# Minibinder mutations against a Bacteroidota PLAT domain-containing protein

Target sequence: MKCLLSILFLASSICAFAQQQLIEKQIEVGMLVKITSCKKGSKSFTSMDMYRKTRIPEGKITIDTLTGDGVFENFFTPGDFDARRLPCGYANKKYKVAALREFDDEKTKETKRVMILYTKDPYTMIWVEFDKAIELKEIEF

Starting binder, a 77-residue minibinder: MNRFKYSIIMRDRDGRTYDLEIIMADDASDAEAAQEHAPQRAFHAVKYVLGFDIDDDDPDTAGFEILSVSVELVEAA

Structure prediction before any mutation:
Amino acid sequence: MKCLLSILFLASSICAFAQQQLIEKQIEVGMLVKITSCKKGSKSFTSMDMYRKTRIPEGKITIDTLTGDGVFENFFTPGDFDARRLPCGYANKKYKVAALREFDDEKTKETKRVMILYTKDPYTMIWVEFDKAIELKEIEF
Amino acid sequence: MNRFKYSIIMRDRDGRTYDLEIIMADDASDAEAAQEHAPQRAFHAVKYVLGFDIDDDDPDTAGFEILSVSVELVEAA
Repeated sequence: MKCLLSILFLASSICAFAQQQLIEKQIEVGMLVKITSCKKGSKSFTSMDMYRKTRIPEGKITIDTLTGDGVFENFFTPGDFDARRLPCGYANKKYKVAALREFDDEKTKETKRVMILYTKDPYTMIWVEFDKAIELKEIEF
Repeated sequence: MNRFKYSIIMRDRDGRTYDLEIIMADDASDAEAAQEHAPQRAFHAVKYVLGFDIDDDDPDTAGFEILSVSVELVEAA
């Protein structure tokens, strides 16, 4: 009886771990992600920023579409962009994932997961704090 | 799938040029086979890397011109 219950418990733990792994692996570079609706009374999203590059990159643009390598180097150069909270006009549309990165937040010591989305404008990308966006239901996939 | 690097020079309808290197997966067996995909890969890059709203199956509607494309195998599967 105890051995049988232990086996069932271990099997359940393995399934939960595998299910959690699938959830954590749901987002990959190249996938389409839907931005949902703003909260009532808000003009902008809470977990997402719009980044607009203020000048066209000079020289060669190198991007690996499988890994997202090059996205930060070619877009997020200090002094080369304006940023603001993502306006609600971006709601209810799908956007392709350009890159996924993790950053350690020096202030909180927490790891932030960041997702970058392409838009229709080559000067504009969307910066998503992924965990916050999921919690607030500001993105779907 | 194999991974290829597409080195692309394109020009938009305003005369602005883009020098791109795009690494993508492709089921082609070698760079010569992947070269046949190069025009579509160039317009794919315009749509998905540069972010222009184009139909990458109908490039004439976008006004982009391919000035050169070359392909290199960078990682075999």

The target is a PLAT domain-containing protein from unclassified Bacteroidota, and the sequence may represent just one domain. At the start, the binder's second strand runs alongside the target's Ile61 to Thr65, joined to it by backbone hydrogen bonds. The binder's helix and the following loop reach the target's Ile63, Lys96, Lys120 and Pro122.

Nothing here is measured: all structures and binding effects are computed. Each trial mutates the incumbent, the best design so far, and is compared with it.

## Trial 1: Glu21Asp/Met24Phe

The Glu21Asp/Met24Phe variant is predicted to bind about as well as the incumbent, which stays. On the binder's second strand, the shorter Asp21 keeps the salt bridge to the target's Lys60 and the backbone bonds to Ile61 and Ile63, but loses a hydrogen bond to Thr62. Phe24 rests against the target's Thr65, which methionine only grazes. Elsewhere, the binder's Asp19 gains a salt bridge to Lys60, and its Arg16 loses a hydrogen bond to the target's Tyr123.

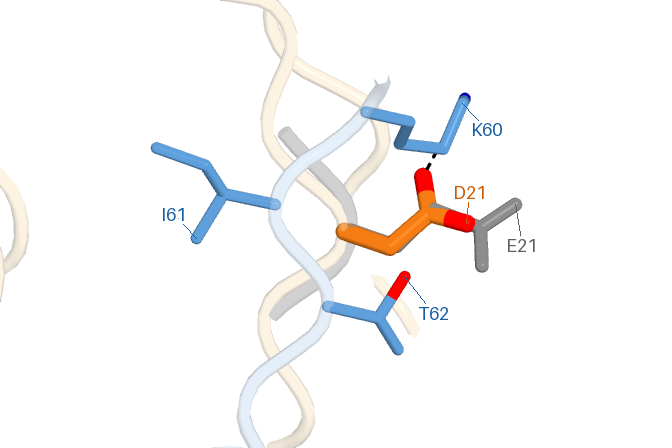
Glu21Asp near the target's Lys60, Ile61 and Thr62, with the old side chain gray, the new one orange and target residues blue. These views use one predicted model apiece and draw its polar contacts as dashes; the text goes by what most predictions agree on, which may be fewer bonds.

## Trial 2: Met24Leu/Gly51Asp

With Met24Leu/Gly51Asp in place, predicted binding falls, and both are dropped. The variant has no reliable docked position. In the incumbent, Met24 is peripheral, while Gly51, in the loop after the helix, brushes the target's Thr119, Lys120 and Asp121. An aspartate there might crowd the loop or repel Asp121, though neither mutation is tested alone.

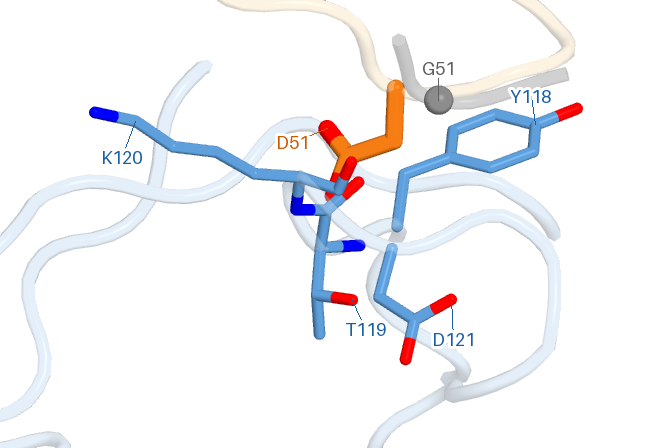
Gly51Asp, laid onto the earlier design's pose, with the target's Tyr118 to Asp121.

## Trial 3: Glu21Asp

The sequence containing only Glu21Asp is expected to bind with about the same tightness, so Glu21 stays. Again the hydrogen bond to the target's Thr62 goes, while strand pairing and the Lys60 salt bridge survive. Either acid can apparently reach this lysine, and the Thr62 bond seems dispensable.

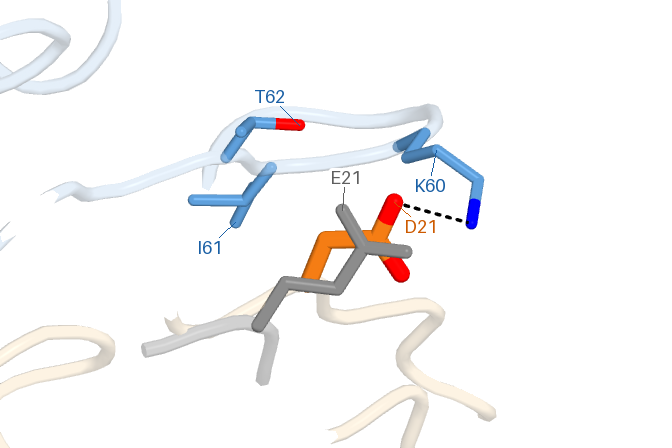
Glu21Asp beside the target's Lys60, Ile61 and Thr62.

## Trial 4: Asp19Ser/Leu20Met

Asp19Ser/Leu20Met destabilizes the modelled complex and is discarded. In the incumbent's second strand, Asp19 lies against the target's Lys60 and makes a backbone bond to Ile61, whose side chain meets Leu20. Losing a negative charge near the lysine, or loosening the hydrophobic fit, could be responsible. The variant's placement is too uncertain to tell.

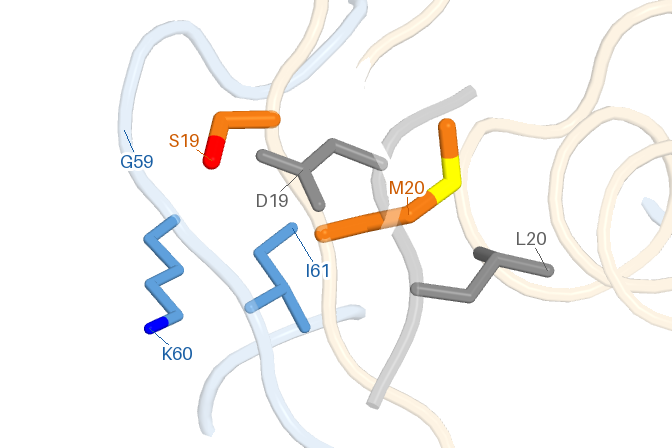
Asp19Ser/Leu20Met with the target's Gly59, Lys60 and Ile61.

## Trial 5: Arg3Phe

Arg3Phe is predicted to disfavor binding and is not kept. Arg3, on the binder's first strand, forms a salt bridge with the target's Asp64 and lies along Leu66. No dependable pose emerges with phenylalanine. A rigid, uncharged ring may suit this partly acidic spot less than a flexible, positive side chain.

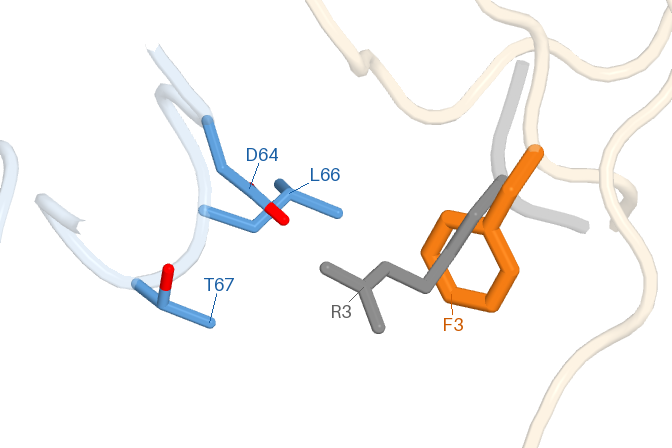
Arg3Phe near the target's Asp64, Leu66 and Thr67.

## Trial 6: Tyr18Trp

The Tyr18Trp variant is predicted to bind tighter than the incumbent and replaces it. Tyr18, on the second strand, has no steady contact with the target, whereas Trp18 nestles among the target's Ile56, Pro57, Ile61 and Tyr123. The larger indole probably buries a hydrophobic patch that tyrosine fills poorly.

Other contacts shift too. The binder's Met24 and Leu50 settle against the target's Thr65 and Tyr118, respectively, while its Tyr48 and Val49 ease away from Lys96 and Ile63.

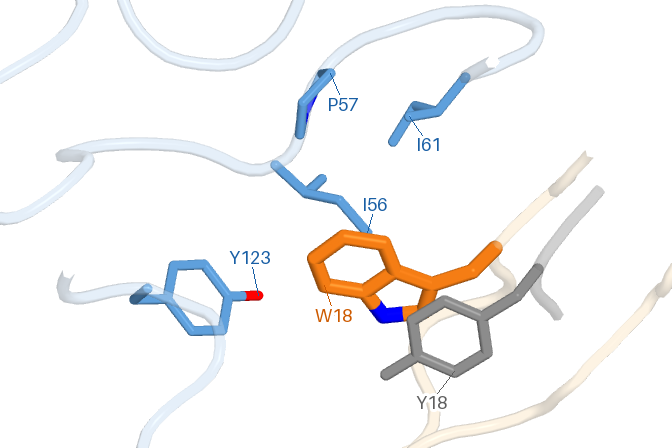
Tyr18Trp among the target's Ile56, Pro57, Ile61 and Tyr123.

## Trial 7: Asp19Tyr/Phe52Arg

With Asp19Tyr/Phe52Arg, computed binding falls sharply, and the Trp18 design remains the incumbent. The variant cannot be placed reliably. It removes the acid beside the target's Lys60 and replaces the loop residue covering Pro122 with a positive charge near the target's Lys120. Either change could be costly.

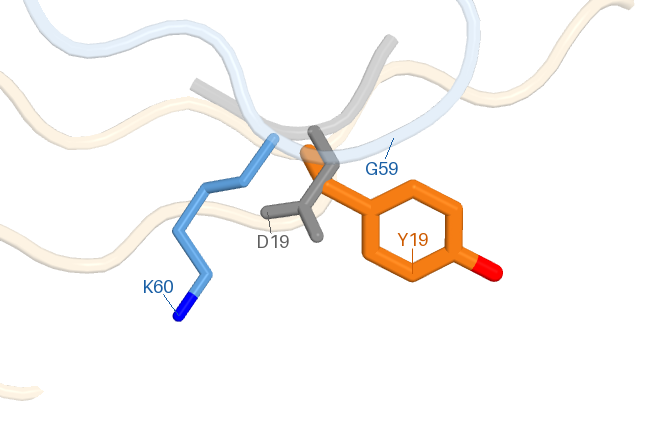
Asp19Tyr beside the target's Gly59 and Lys60.

## Trial 8: Trp18Val/Ile23Asn/Tyr48Gln

The sequence containing Trp18Val/Ile23Asn/Tyr48Gln is predicted to bind far more loosely and is rejected. No trustworthy pose is found. Valine is probably too small for the patch Trp18 covers. Ile23 lies against the target's Asp64 and makes backbone bonds to Ile63 and Thr65, which asparagine, a poorer strand former, may support less well. Tyr48, in the helix, has only a glancing contact with the target's Lys96 to lose. The individual costs are unresolved.

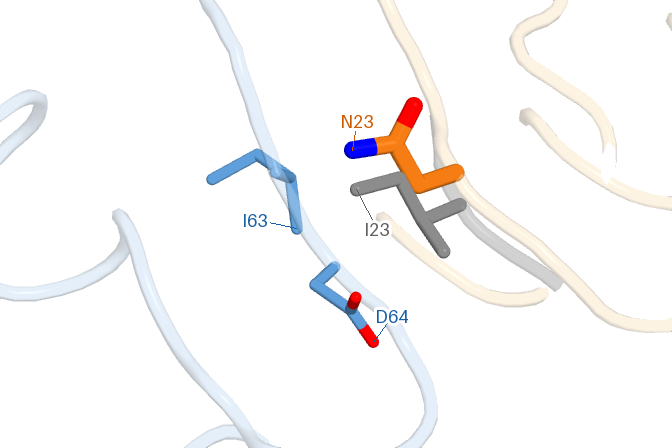
Ile23Asn with the target's Ile63 and Asp64.

## Trial 9: Asp19Arg/Ile23Gln

Asp19Arg/Ile23Gln strongly destabilizes the predicted complex, so neither is adopted. The variant's position is uncertain, but both mutations fall in the paired strand. Arginine brings a like charge next to the target's Lys60, and glutamine removes a beta-branched residue opposite Asp64 that plausibly keeps the strand extended.

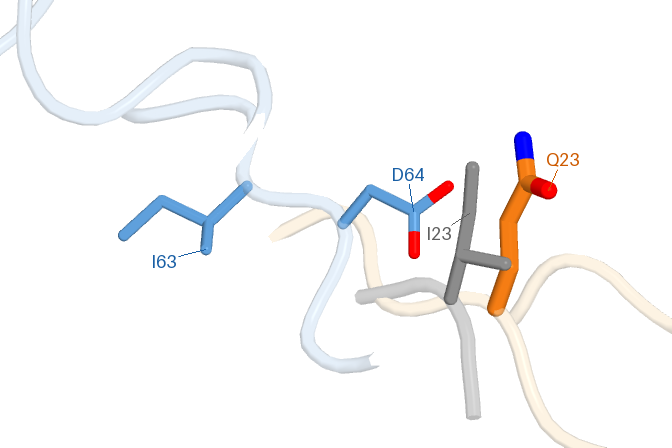
Ile23Gln next to the target's Ile63 and Asp64.

## Trial 10: Asp19His/Leu50Gln

Asp19His/Leu50Gln disfavors binding in the model, and the incumbent holds. His19 preserves the contact with the target's Lys60 and the backbone bond to Ile61, but lacks a negative charge. At the end of the helix, Gln50 meets the target's Pro122, whereas Leu50 meets Tyr118. The binder's Phe52 moves from Pro122 to Lys120, and its Tyr48 gains contact with Thr65 and Lys96. These gains apparently do not make up for the lost acid, the lost leucine, or both.

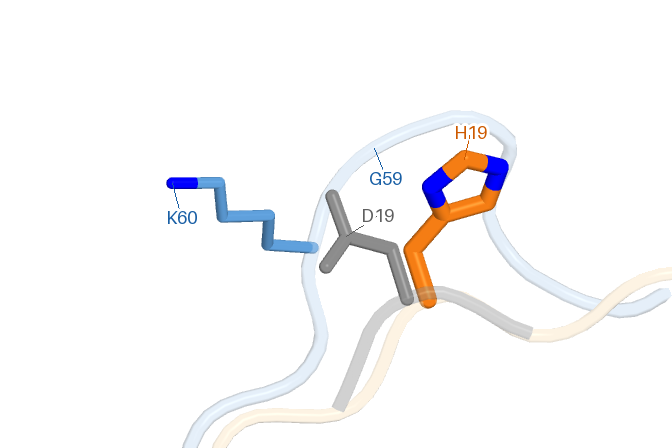
Asp19His beside the target's Gly59 and Lys60.

## Trial 11: Gly51Lys

The Gly51Lys variant is predicted to bind much more weakly than the incumbent and is set aside. Gly51 skims the target's loop from Thr119 to Pro122, and lysine leaves the complex without a well-defined pose. Since the Asp51 variant also fares poorly, charge sign is an unlikely explanation. The position may lack room for a side chain, or need glycine's backbone flexibility.

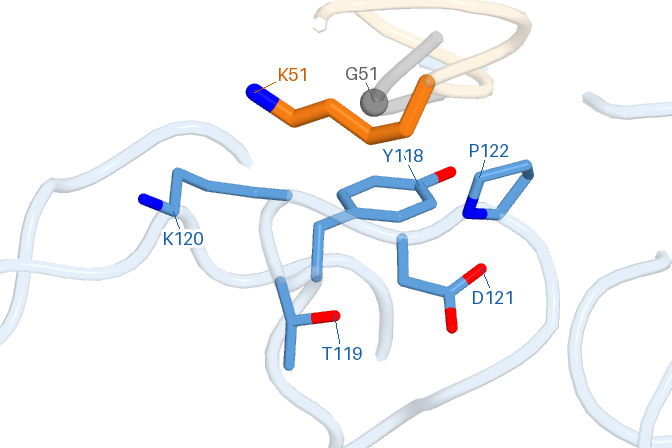
Gly51Lys with the target's Tyr118 to Pro122.

## Trial 12: Arg3Lys/Arg16Gln/Asp26Gln

With Arg3Lys/Arg16Gln/Asp26Gln in place, predicted binding rises, and all three join Trp18 in the new incumbent. Lys3 still lies on the target's Leu66 but gives up the salt bridge to Asp64, so that bridge is evidently not essential. On the second strand, Gln16 touches the target's Ile56 as arginine does, and neither residue at position 26 makes steady contact. The binder's Met24 also loosens from Thr65. These contacts do not explain the gain.

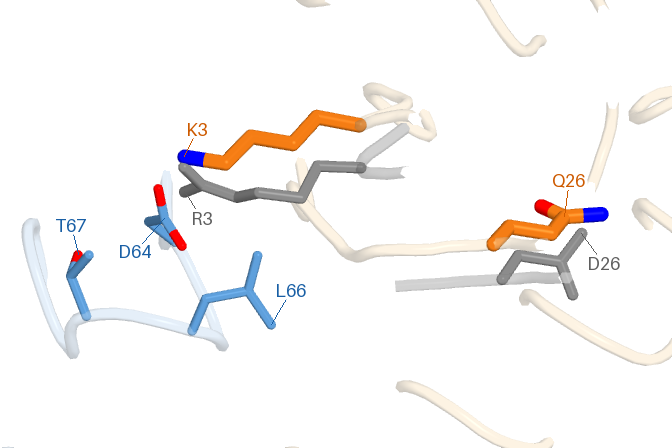
Arg3Lys and Asp26Gln with the target's Asp64, Leu66 and Thr67.

## Trial 13: Glu21Asp/Tyr48Gln/Phe52Asp

The sequence containing Glu21Asp/Tyr48Gln/Phe52Asp is expected to bind about as tightly as the incumbent, which is retained. Asp21 again keeps its bridge to the target's Lys60 and loses the Thr62 hydrogen bond. Gln48, like tyrosine, makes only light contact. Asp52 gives up the packing on the target's Pro122 and just reaches Thr119 and Lys120. Neither aromatic ring appears indispensable in this background, although opposing effects could cancel.

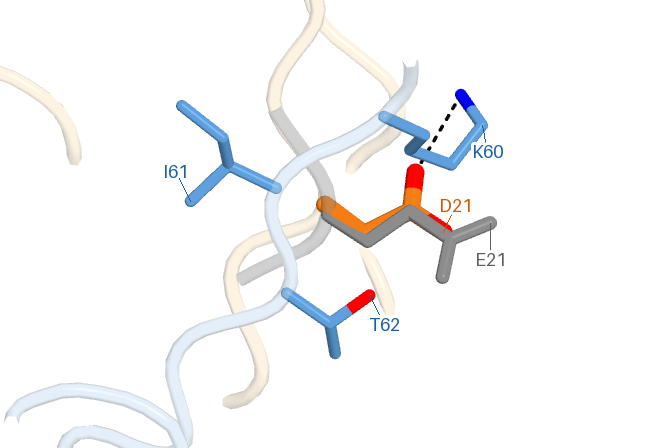
Glu21Asp with the target's Lys60, Ile61 and Thr62.

## Trial 14: Leu20His/Ile23Pro

Leu20His/Ile23Pro greatly destabilizes the computed complex and is not carried forward. The variant finds no convincing pose. Histidine puts a polar ring where leucine meets the target's Ile61. Proline has no backbone NH and distorts strands, so it probably disrupts the pairing with the target's Ile63 and Thr65.

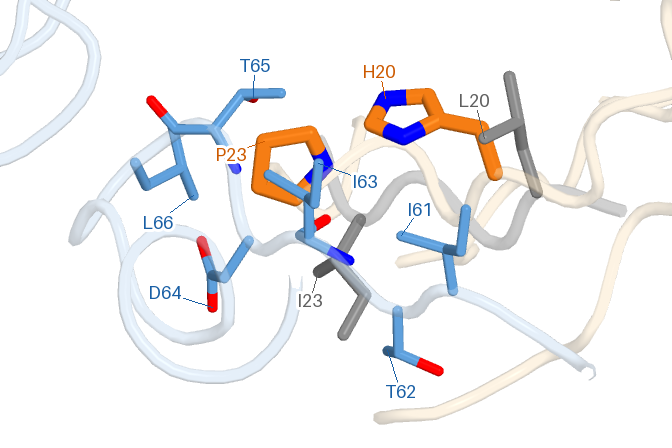
Leu20His/Ile23Pro, laid onto the earlier design's pose, along the target's Ile61 to Leu66.

## Trial 15: Lys3Tyr

Lys3Tyr is predicted to disfavor binding, and Lys3 stays. Both side chains rest on the target's Leu66, so the contacts show no clear cause. Together with the phenylalanine result, this suggests a preference for a flexible, positive residue near the target's Asp64, even without a direct salt bridge.

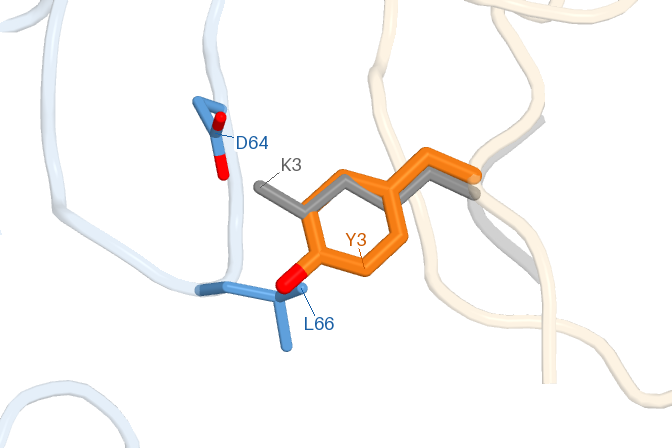
Lys3Tyr near the target's Asp64 and Leu66.

## Trial 16: Trp18Arg/Leu50Tyr

The Trp18Arg/Leu50Tyr variant is predicted to bind far more weakly than the incumbent and is dropped. Trp18 here contacts the target's Ile56, Pro57, Ile61, Phe75, Pro122 and Tyr123, while Arg18 merely grazes Pro57. The binder's Asp19 also loses a salt bridge to Lys60. Tyr50 adds a backbone bond to the target's Lys120 and contact with Pro122. Emptying the hydrophobic patch is the likelier cause, consistent with the gain from Tyr18Trp alone.

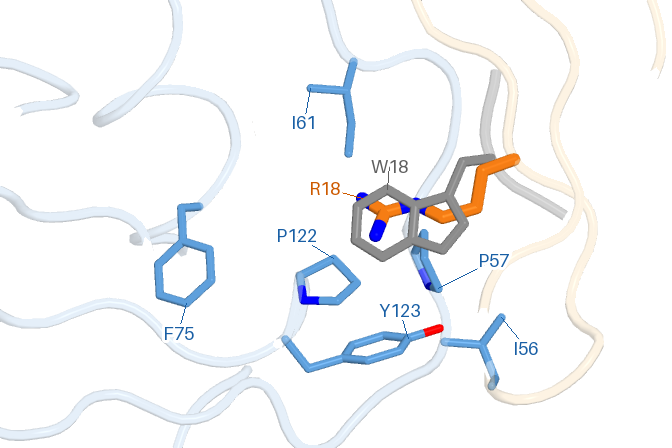
Trp18Arg among the target's Ile56, Pro57, Ile61, Phe75, Pro122 and Tyr123.

## Trial 17: Met24Leu/Ile54Pro

With Met24Leu/Ile54Pro in place, predicted binding rises sharply, and this variant becomes the incumbent. Leu24 only brushes the target's Thr65 and Leu66. In the binder's loop, Pro54 lies against the target's Lys120, where isoleucine has no steady contact. The binder's Val49 and Leu50 now reach the target's Phe75, and Leu50 forms a backbone bond with Tyr123. Meanwhile, the binder's Asp12 loses a hydrogen bond to Tyr123, and Trp18 leaves Pro122.

Proline may stiffen the loop and seat the end of the helix more closely, but neither mutation is isolated. Leucine's presence here also points to Gly51Asp as the likelier liability in trial 2.

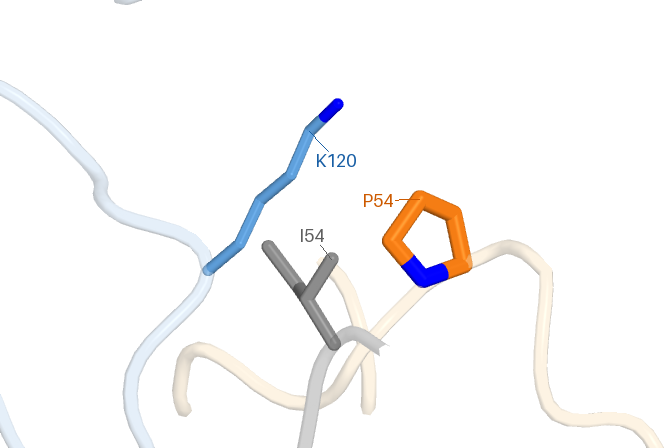
Ile54Pro beside the target's Lys120, with the old binder laid onto the new pose.

## Trial 18: Tyr48Glu/Pro54Asp

The sequence containing Tyr48Glu/Pro54Asp is predicted to bind far more loosely and is rejected. In the incumbent, Tyr48 now sits against the target's Thr65, Lys96 and Tyr118. Glu48 makes only faint contact, as does Asp54 with Lys120, and neither acid forms a salt bridge with its nearby lysine.

The binder's Val49 loses Phe75, and the backbone bonds from Leu50 to Tyr123 and from Gly51 to Asp121 disappear, although contacts with Pro122 and the Asp12 hydrogen bond appear. This partly reverses the preceding rearrangement, which fits a role for proline, but the loss of tyrosine may matter too.

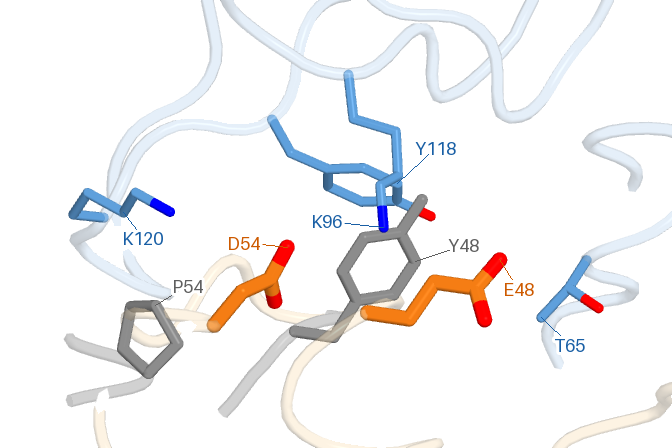
Tyr48Glu/Pro54Asp with the target's Thr65, Lys96, Tyr118 and Lys120.

## The resulting design

The best design overall comes from trial 17 and carries Arg3Lys/Arg16Gln/Tyr18Trp/Met24Leu/Asp26Gln/Ile54Pro. It is predicted to bind far better than the starting design, with a confidently modelled interface.

Final binder sequence: MNKFKYSIIMRDRDGQTWDLEIILAQDASDAEAAQEHAPQRAFHAVKYVLGFDPDDDDPDTAGFEILSVSVELVEAA

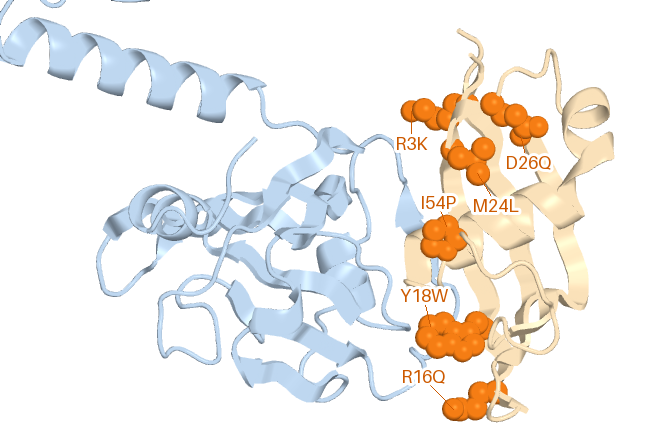
The whole final complex, with the target pale blue, the binder pale orange and side chains that differ from the start as orange spheres.

## What the target wants from a binder

The predictions favor an intact binder strand, from position 19 to 23, paired with the target's Ile61 to Thr65. Beside it, they favor tryptophan at position 18 to cover the target's Ile56, Ile61 and Tyr123. Glutamate and aspartate serve about equally at position 21, facing the target's Lys60. Asp19, Leu20 and Ile23 are best kept, since every variant replacing them fares worse, though always with another mutation present.

Against the target's Phe75 and its Tyr118 to Tyr123 loop, the predictions favor the binder's hydrophobic Val49 and Leu50, glycine at 51 and probably proline at 54. Tyr48 and Phe52 add packing but are replaceable in an earlier background. Position 3 does better with lysine or arginine than with an aromatic ring.

The predictions argue against small or charged residues at 18, proline or polar residues at 23, a charged side chain at 51, and trading Tyr48 and Pro54 together for acids, even with target lysines close by.